Scientist: The target is riboflavin kinase from the Parcubacteria group, possibly just one domain of it: MKSTYTGIVQKGIKRGQALGFPTANISLDDHAVSGIYAARVALEGKEYSAAAFVDHERKVLEAHVLDFSGDLYGKEITIELLQKIRDNKKFENDNALRAAIADDVARIRAYFQNV

The starting design is an antibody Fv: VH: EVQLVESGGGLVQPGGSLRLSCAASGYTYSKKHMHWVRQAPGKGLEWVGMIGMYDGITRFNPNFKDRFTISADTSKNTAYLQMNSLRAEDTAVYYCATELQLVNVIAYWGQGTLVTVSS VL: DIQMTQSPSSLSASVGDRVTITCKSSQSIYYHFYKMDLLAWYQQKPGKAPKLLIYWAFILQSGVPSRFSGSGSGTDFTLTISSLQPEDFATYYCQQNLGYPRTFGQGTKVEIK

Predicted complex (target, then binder):
């Protein structure tokens, strides 16, 4: 299984707004990878910690780049998947989904050793 | 454990300049964002801007971009707010602050330093 | 800019009362990646720096008492103190974290009778 993906960042869902949470999405054609990961993003010679999500419906690998506030659109990035946190699953309601995402965030934070 | 200490506040004449410092300790990696937030006497909180300590990328409240600059010295784990062309309305307590990792929310604040702009 | 408007500007309440403070944003602050509204609540006591209470509209910061809770979505948000305590006398601010510049509400002062 390939653990590293390189691509040009595509426009996000909230186009036209200056985002305080920079995210990137790149095309993904690897059906063998799925779920939510702790990740590393390489951008313009620097490396950042990241949370990554595989979206098979949109055929993208999407990442929130930690401690980064610049512009991502149109730049080339490399996303390295480091540790799988959770498989995708369906939730009965929004509260269950939000609780799972909060737990995902806590586990990714722990992976990067910020206690 | 994270500690932020602002310094450099004081009395300054209108039209003058002042540089504030924010020294950080208690965390071991220099990648976090550092924010400046101010509060005029009896008023609410106003975000001034931020700098990425790892990459030097800044974001500013448009109200300040012409007169204020933000910089960092990563070897000292210190961020700076350079304030120029100061006006009476810039009188405020200036806080530095940093984020919870991953969620990008301001969580750790310094004690603040008072800047008074008065003849 | 995303404007944040709090209501009320001030209130007086007794120890033990349930207190609610509202915050409205001028536009949605929902973030697709985490599927969360990017709203924070801060408490500030006189002469002190603000203290984070809640982030992402409803997640309680570590060490914050469970009598504090957040709710709401989209543009309308509420901070609730289920049983007001003497130490809850303070000014409360909401803040959006979706866009630049970051913006705060004007504050709500809570006075204990």
């Amino acid at each position: 299984m390939k653990s590293t993906y390189t691509g040009i960042v595509q426009k996000g869902i909230k186009r036209g707004q200056a985002l305080g949470f920079p995210t990137a999405n790149i095309s993904l054609d690897d059906h063998a990878v799925s779920g939510i990961y702790a990740a590393r993003v390489a951008l313009e010679g620097k490396e950042y910690s990241a949370a990554a999500f595989v979206d098979h419906e949109r055929k993208v690998l999407e990442a929130h780049v930690l401690d980064f506030s610049g512009d991502l659109y149109g730049k080339e990035i490399t996303i390295e998947l480091l540790q799988k946190i959770r498989d995708n699953k369906k939730f009965e309601n929004d509260n269950a989904l939000r609780a799972a995402i909060a737990d995902d965030v806590a586990r990714i934070r722990a992976y990067f050793q910020n206690v | 454990e994270v500690q932020l200490v602002e310094s450099g506040g004081g009395l300054v004449q209108p039209g003058g300049s002042l540089r504030l410092s924010c020294a950080a300790s208690g965390y071991t990696y220099s990648k976090k964002h550092m924010h400046w937030v101010r509060q005029a006497p009896g008023k609410g909180l106003e975000w001034v801007g931020m700098i990425g300590m790892y990459d030097g990328i800044t974001r500013f409240n448009p109200n300040f971009k012409d007169r204020f600059t933000i910089s960092a010295d990563t070897s000292k784990n210190t961020a700076y707010l350079q304030m120029n062309s100061l006006r009476a309305e810039d009188t405020a307590v200036y806080y530095c602050a940093t984020e919870l990792q991953l969620v990008n929310v301001i969580a750790y604040w310094g004690q603040g330093t008072l800047v008074t702009v008065s003849s | 800019d995303i404007q944040m408007t709090q209501s009320p500007s001030s209130l007086s309440a007794s120890v033990g009362d349930r207190v609610t403070i509202t915050c409205k944003s001028s536009q949605s602050i929902y973030y697709h990646f985490y599927k969360m509204d990017l709203l924070a609540w801060y408490q500030q006591k006189p002469g002190k720096a603000p203290k984070l209470l809640i982030y992402w509209a409803f997640i309680l910061q570590s060490g914050v008492p469970s009598r504090f809770s957040g709710s709401g979505s989209g543009t309308d948000f509420t901070l609730t103190i289920s049983s007001l305590q003497p130490e809850d006398f303070a000014t409360y601010y909401c803040q959006q974290n979706l866009g630049y510049p970051r913006t705060f509400g004007q504050g709500t002062k809570v006075e204990i009778k």

How does it sit?

Colleague: All structures and outcomes here are computed, not measured, and numbering runs sequentially along each chain. Heavy-chain CDR-H1 and CDR-H2 cover the target's K46 to Y48 strand and D67 to G70 loop. CDR-H3 reaches target H64, L66 and the helix bearing V105. The light chain spreads from the F21 loop across a sheet to that same helix.

Scientist: What comes of heavy-chain N104->H with light-chain Y34->F?

Colleague: The pair ranks far lower, with no reliable pose. In the parent, both residues touch target F21 and hydrogen-bond to H64. Phenylalanine lacks the hydroxyl and histidine is bulkier than asparagine, but neither can be singled out.

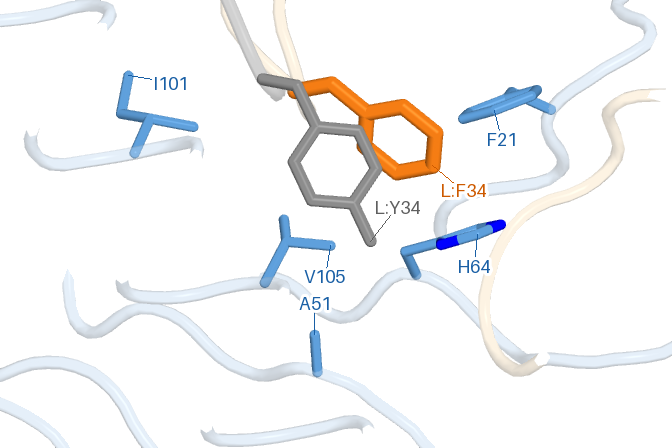
Light-chain Y34->F overlaid on the parent's pose near target F21, H64 and I101, with the old side chain gray, the new orange and target residues blue. These views use one predicted model apiece and draw its polar contacts as dashes; the description keeps to bonds found in a majority of the models.

Scientist: And heavy-chain H33->Y with light-chain L98->Y?

Colleague: Predicted binding is reduced. Light-chain Y98 keeps the leucine's contacts with target L19 and G20. Heavy-chain Y33 still bonds to the F68 backbone but no longer to D67's, and heavy-chain K31 and Y54 lose their bonds to target E47. The larger rings may nudge the heavy chain off that strand.

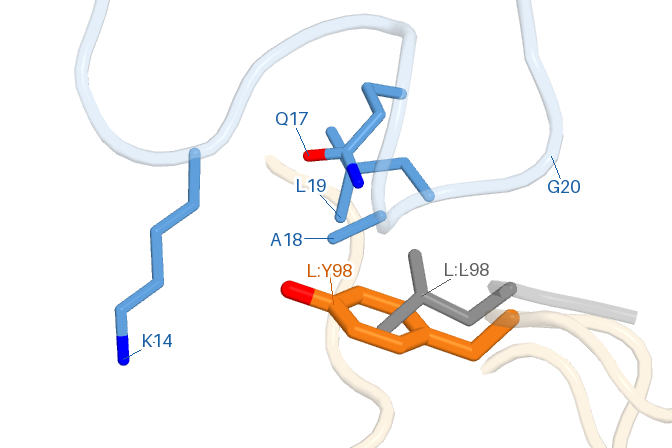
Light-chain L98->Y beside target A18, L19 and G20.

Scientist: How about D37->Q and F58->L, both in the light chain?

Colleague: The variant scores far below the parent and cannot be placed with confidence. F58 in CDR-L2 lies against target R98, where an aromatic face suits arginine. D37 has no consistent target contact, though it could shape CDR-L1. Either loss might matter.

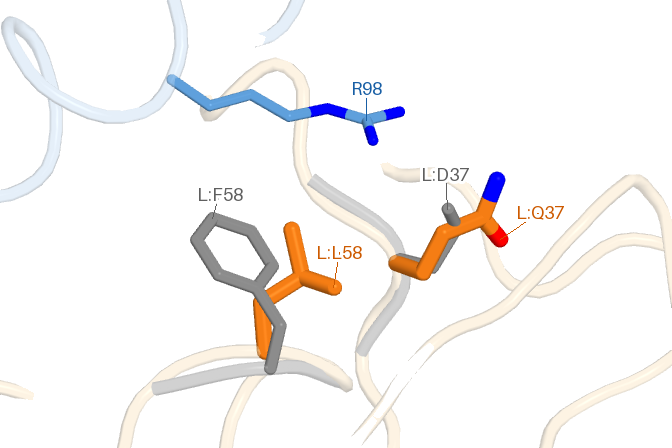
Light-chain F58->L and D37->Q overlaid on the parent's pose, with target R98.

Scientist: What does heavy-chain H33->L do alone?

Colleague: The modelled interaction gets stronger, making this the parent. Leucine gives up histidine's backbone hydrogen bonds but still rests on target D67 and F68. Heavy-chain L102 gains target R109, and an unfavorable approach between heavy-chain E99 and target D67, both negative, disappears. That relief may outweigh the lost bonds.

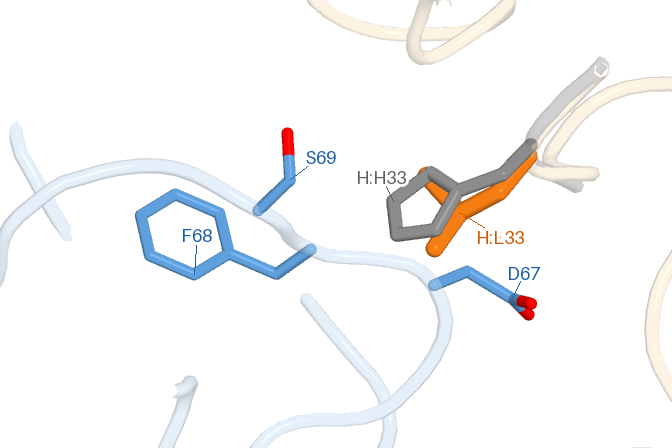
Heavy-chain H33->L against target D67, F68 and S69.

Scientist: Next is heavy-chain L33->N with heavy-chain Y54->G.

Colleague: Together they are predicted to destabilize the complex greatly. N33 only grazes target D67. Glycine gives up Y54's packing against target K46 and Y48 and its bond to the E47 backbone. Both mutations remove packing surface, which probably loosens this side.

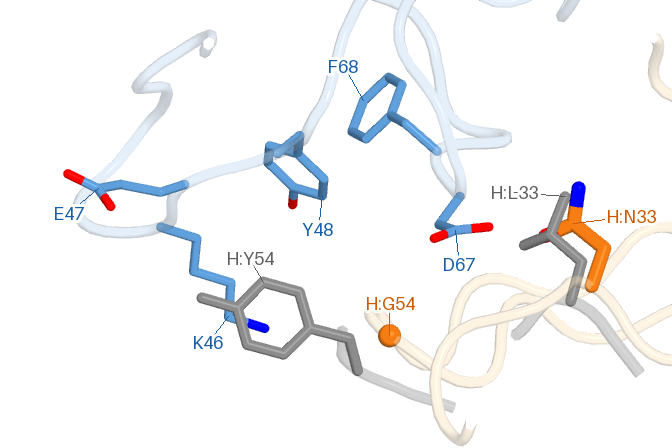
Heavy-chain Y54->G and L33->N near target K46, Y48, D67 and F68.

Scientist: What about heavy-chain D55->V with light-chain F58->Q?

Colleague: Predicted binding is sharply reduced, and the pose is uncertain. D55 hydrogen-bonds to target Y48 and sits against the positive K46, while valine offers neither an acceptor nor a charge. Glutamine also removes the ring on target R98, so the cause is ambiguous.

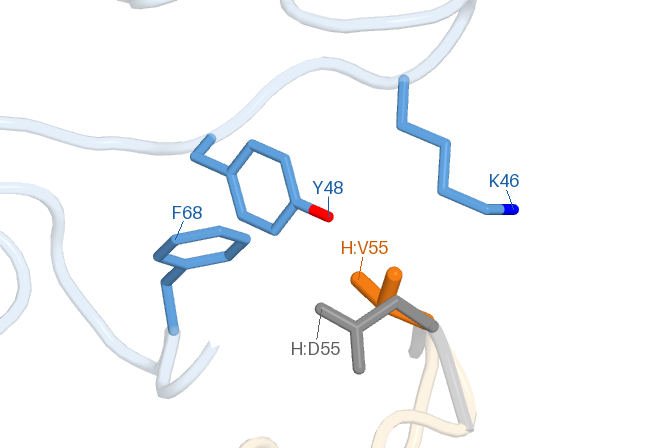
Heavy-chain D55->V overlaid on the parent's pose near target K46, Y48 and F68.

Scientist: And light-chain L98->V by itself?

Colleague: It ranks about level, so the parent stays. This CDR-L3 residue trades target L19 for F21, apparently one hydrophobic contact for a comparable one.

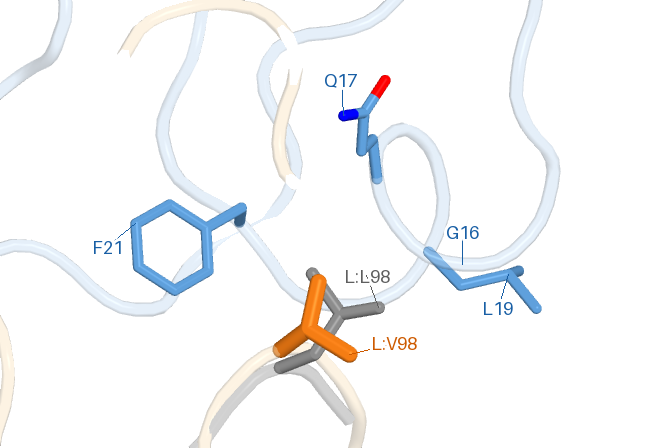
Light-chain L98->V beside target L19 and F21.

Scientist: What happens with D55->V and N104->T in the heavy chain?

Colleague: The design ranks far lower, without a dependable pose. Valine cannot keep the bond to target Y48, and the shorter threonine may not reach H64. D55->V is common to this round and an earlier steep drop, which makes it suspect, though it never appears alone.

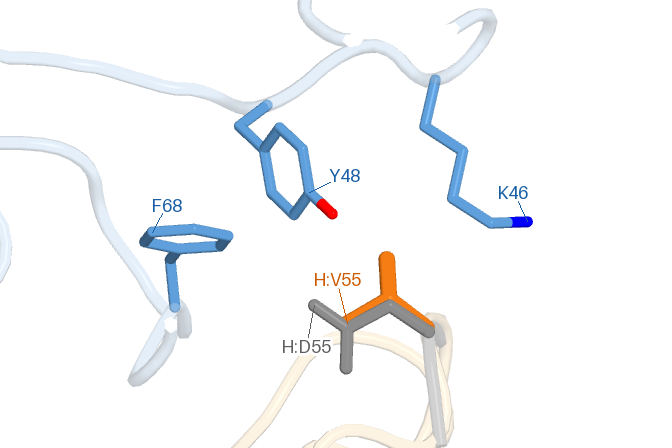
Heavy-chain D55->V overlaid on the parent's pose, with target K46, Y48 and F68.

Scientist: Suppose light-chain Y34->L accompanies light-chain L98->V.

Colleague: That scores above the parent, and both carry forward. Y34 presses on target H64 and V105, whereas leucine just brushes I101 and V105. Heavy-chain L102 now reaches target A51 and H64, and heavy-chain Q101 bonds to D67. V98 again meets F21. Since L98->V alone is neutral, Y34->L probably drives the gain, perhaps by making room for CDR-H3.

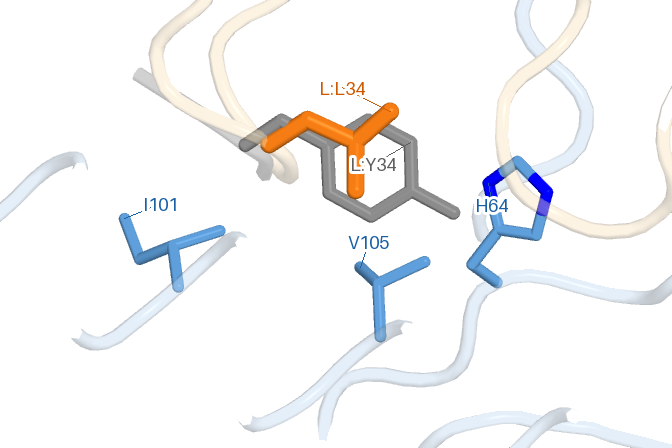
Light-chain Y34->L near target H64, I101 and V105.

Scientist: How does heavy-chain N104->L fare?

Colleague: Predicted binding is essentially unchanged, and the parent keeps asparagine. Leucine replaces the hydrogen bond to target H64 with packing, so that bond looks dispensable here.

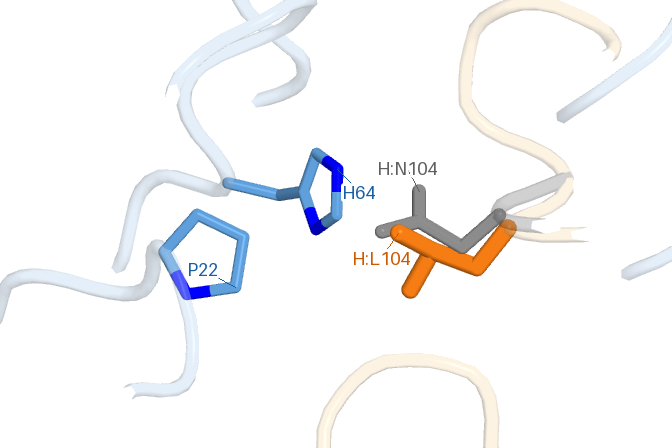
Heavy-chain N104->L beside target P22 and H64.

Scientist: And heavy-chain L102->T?

Colleague: The modelled interaction gets much weaker. Leucine nestles among target A51, H64, L66, V105 and I108, while threonine reaches only L66 and R109. Neighboring heavy-chain Q101 also loses target L66 and D67. A short, polar side chain seems unable to fill this largely hydrophobic pocket.

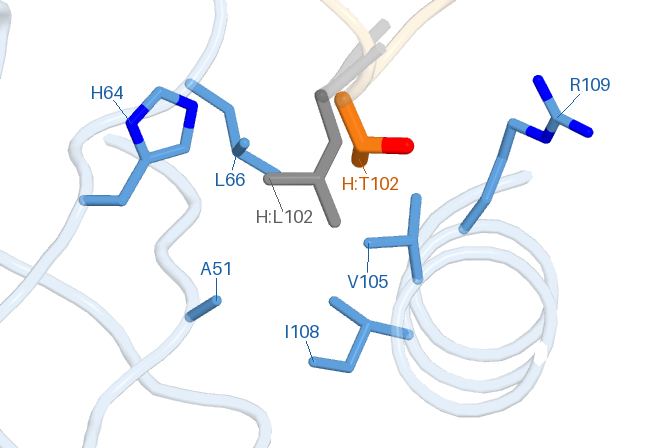
Heavy-chain L102->T among target A51, H64, L66, V105, I108 and R109.

Scientist: What does heavy-chain I57->Y bring?

Colleague: It scores on a par with the parent and is not kept. Either residue rests on target G70. Heavy-chain R59 gains a bond to the G70 backbone while light-chain F33 loses target T23, changes that may cancel.

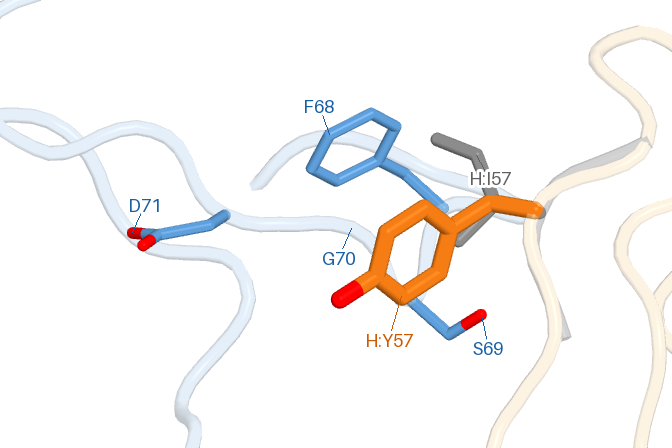
Heavy-chain I57->Y beside the target loop from F68 to D71.

Scientist: Now heavy-chain L100->I with light-chain G99->F?

Colleague: They rank lower. Heavy-chain position 100 skims target R109 either way. Glycine hardly meets target L19, whereas phenylalanine contacts A18, and the binder shifts. Heavy-chain L33 leaves target D67 and F68 as heavy-chain Y54 moves onto them. The added ring may force this, although isoleucine could also reshape CDR-H3.

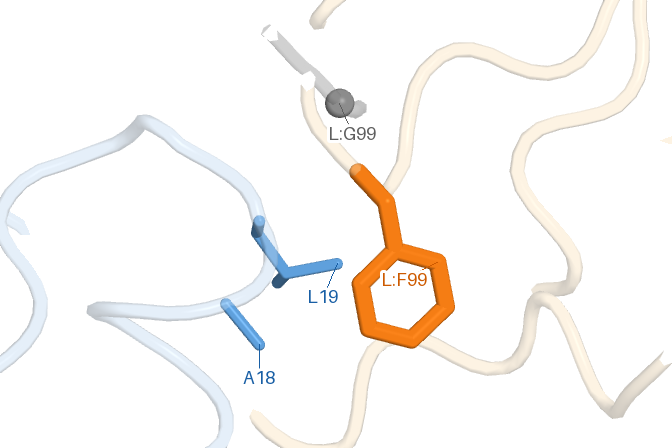
Light-chain G99->F near target A18 and L19.

Scientist: What of heavy-chain L33->W with light-chain F33->Y?

Colleague: Predicted binding is greatly reduced, and the binder docks differently. Tryptophan makes no lasting contact where leucine holds target D67 and F68. Light-chain F33 lies across target T23, A51 and E62 to H64, but tyrosine ends up at Q113. Either site may be too snug for extra bulk.

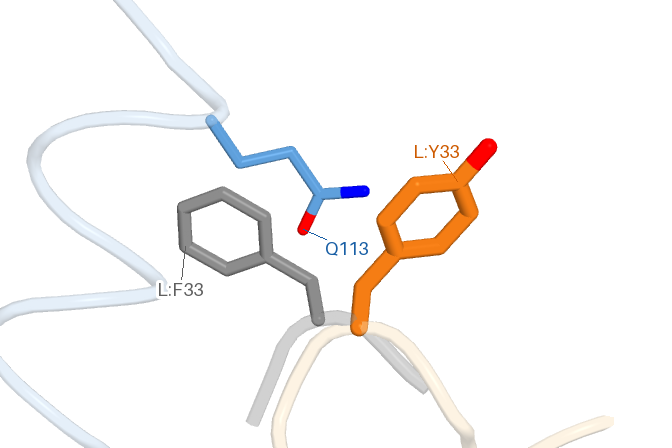
Light-chain F33->Y, with the parent overlaid on the new pose, near target Q113.

Scientist: And K32->H with N104->M in the heavy chain?

Colleague: These are predicted to stabilize the complex, and both are kept. Position 32 only grazes target D67 before and after. Methionine exchanges the H64 hydrogen bond for packing on target P22 and H64. Its flexible reach might explain a gain that leucine does not give, but K32->H could contribute too.

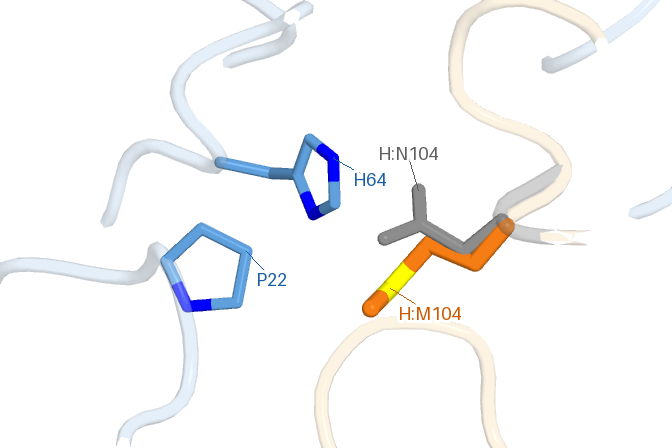
Heavy-chain N104->M against target P22 and H64.

Scientist: Which design comes out best overall?

Colleague: That one, which ranks far higher than the start and has a confidently predicted interface. It carries heavy-chain K32->H, H33->L and N104->M, plus light-chain Y34->L and L98->V: VH: EVQLVESGGGLVQPGGSLRLSCAASGYTYSKHLMHWVRQAPGKGLEWVGMIGMYDGITRFNPNFKDRFTISADTSKNTAYLQMNSLRAEDTAVYYCATELQLVMVIAYWGQGTLVTVSS VL: DIQMTQSPSSLSASVGDRVTITCKSSQSIYYHFLKMDLLAWYQQKPGKAPKLLIYWAFILQSGVPSRFSGSGSGTDFTLTISSLQPEDFATYYCQQNVGYPRTFGQGTKVEIK

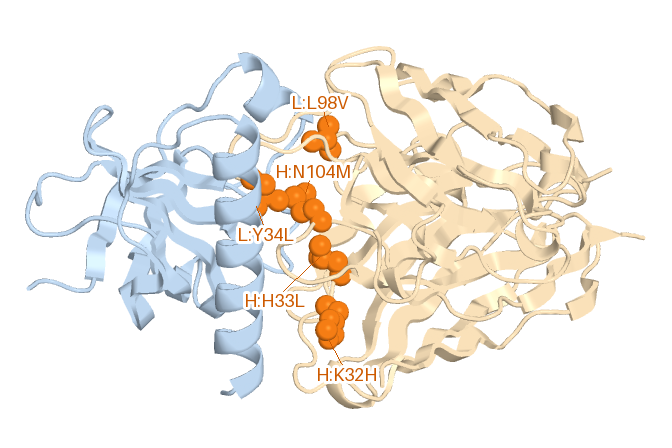
The final complex, with the target pale blue, the binder pale orange and side chains that differ from the start as orange spheres.

Scientist: So what does this target want from a binder?

Colleague: The predictions favor well-fitted hydrophobic side chains. The clearest cases are heavy-chain L102, in the pocket lined by target L66, V105 and I108, and heavy-chain L33 on target D67 and F68. Combined mutations also point to heavy-chain M104 at target P22 and H64, with leucine rather than tyrosine at light-chain 34.

More tentatively, they favor keeping light-chain F33 on the sheet, light-chain F58 on target R98, and heavy-chain Y54 and D55 for packing and hydrogen bonds along target K46 to Y48. Heavy-chain 57 accepts isoleucine or tyrosine, and light-chain 98 leucine or valine. The main thing to avoid is a small polar residue at heavy-chain 102. On weaker evidence, the predictions also disfavor valine at heavy-chain 55 and large rings at heavy-chain 33 or light-chain 99.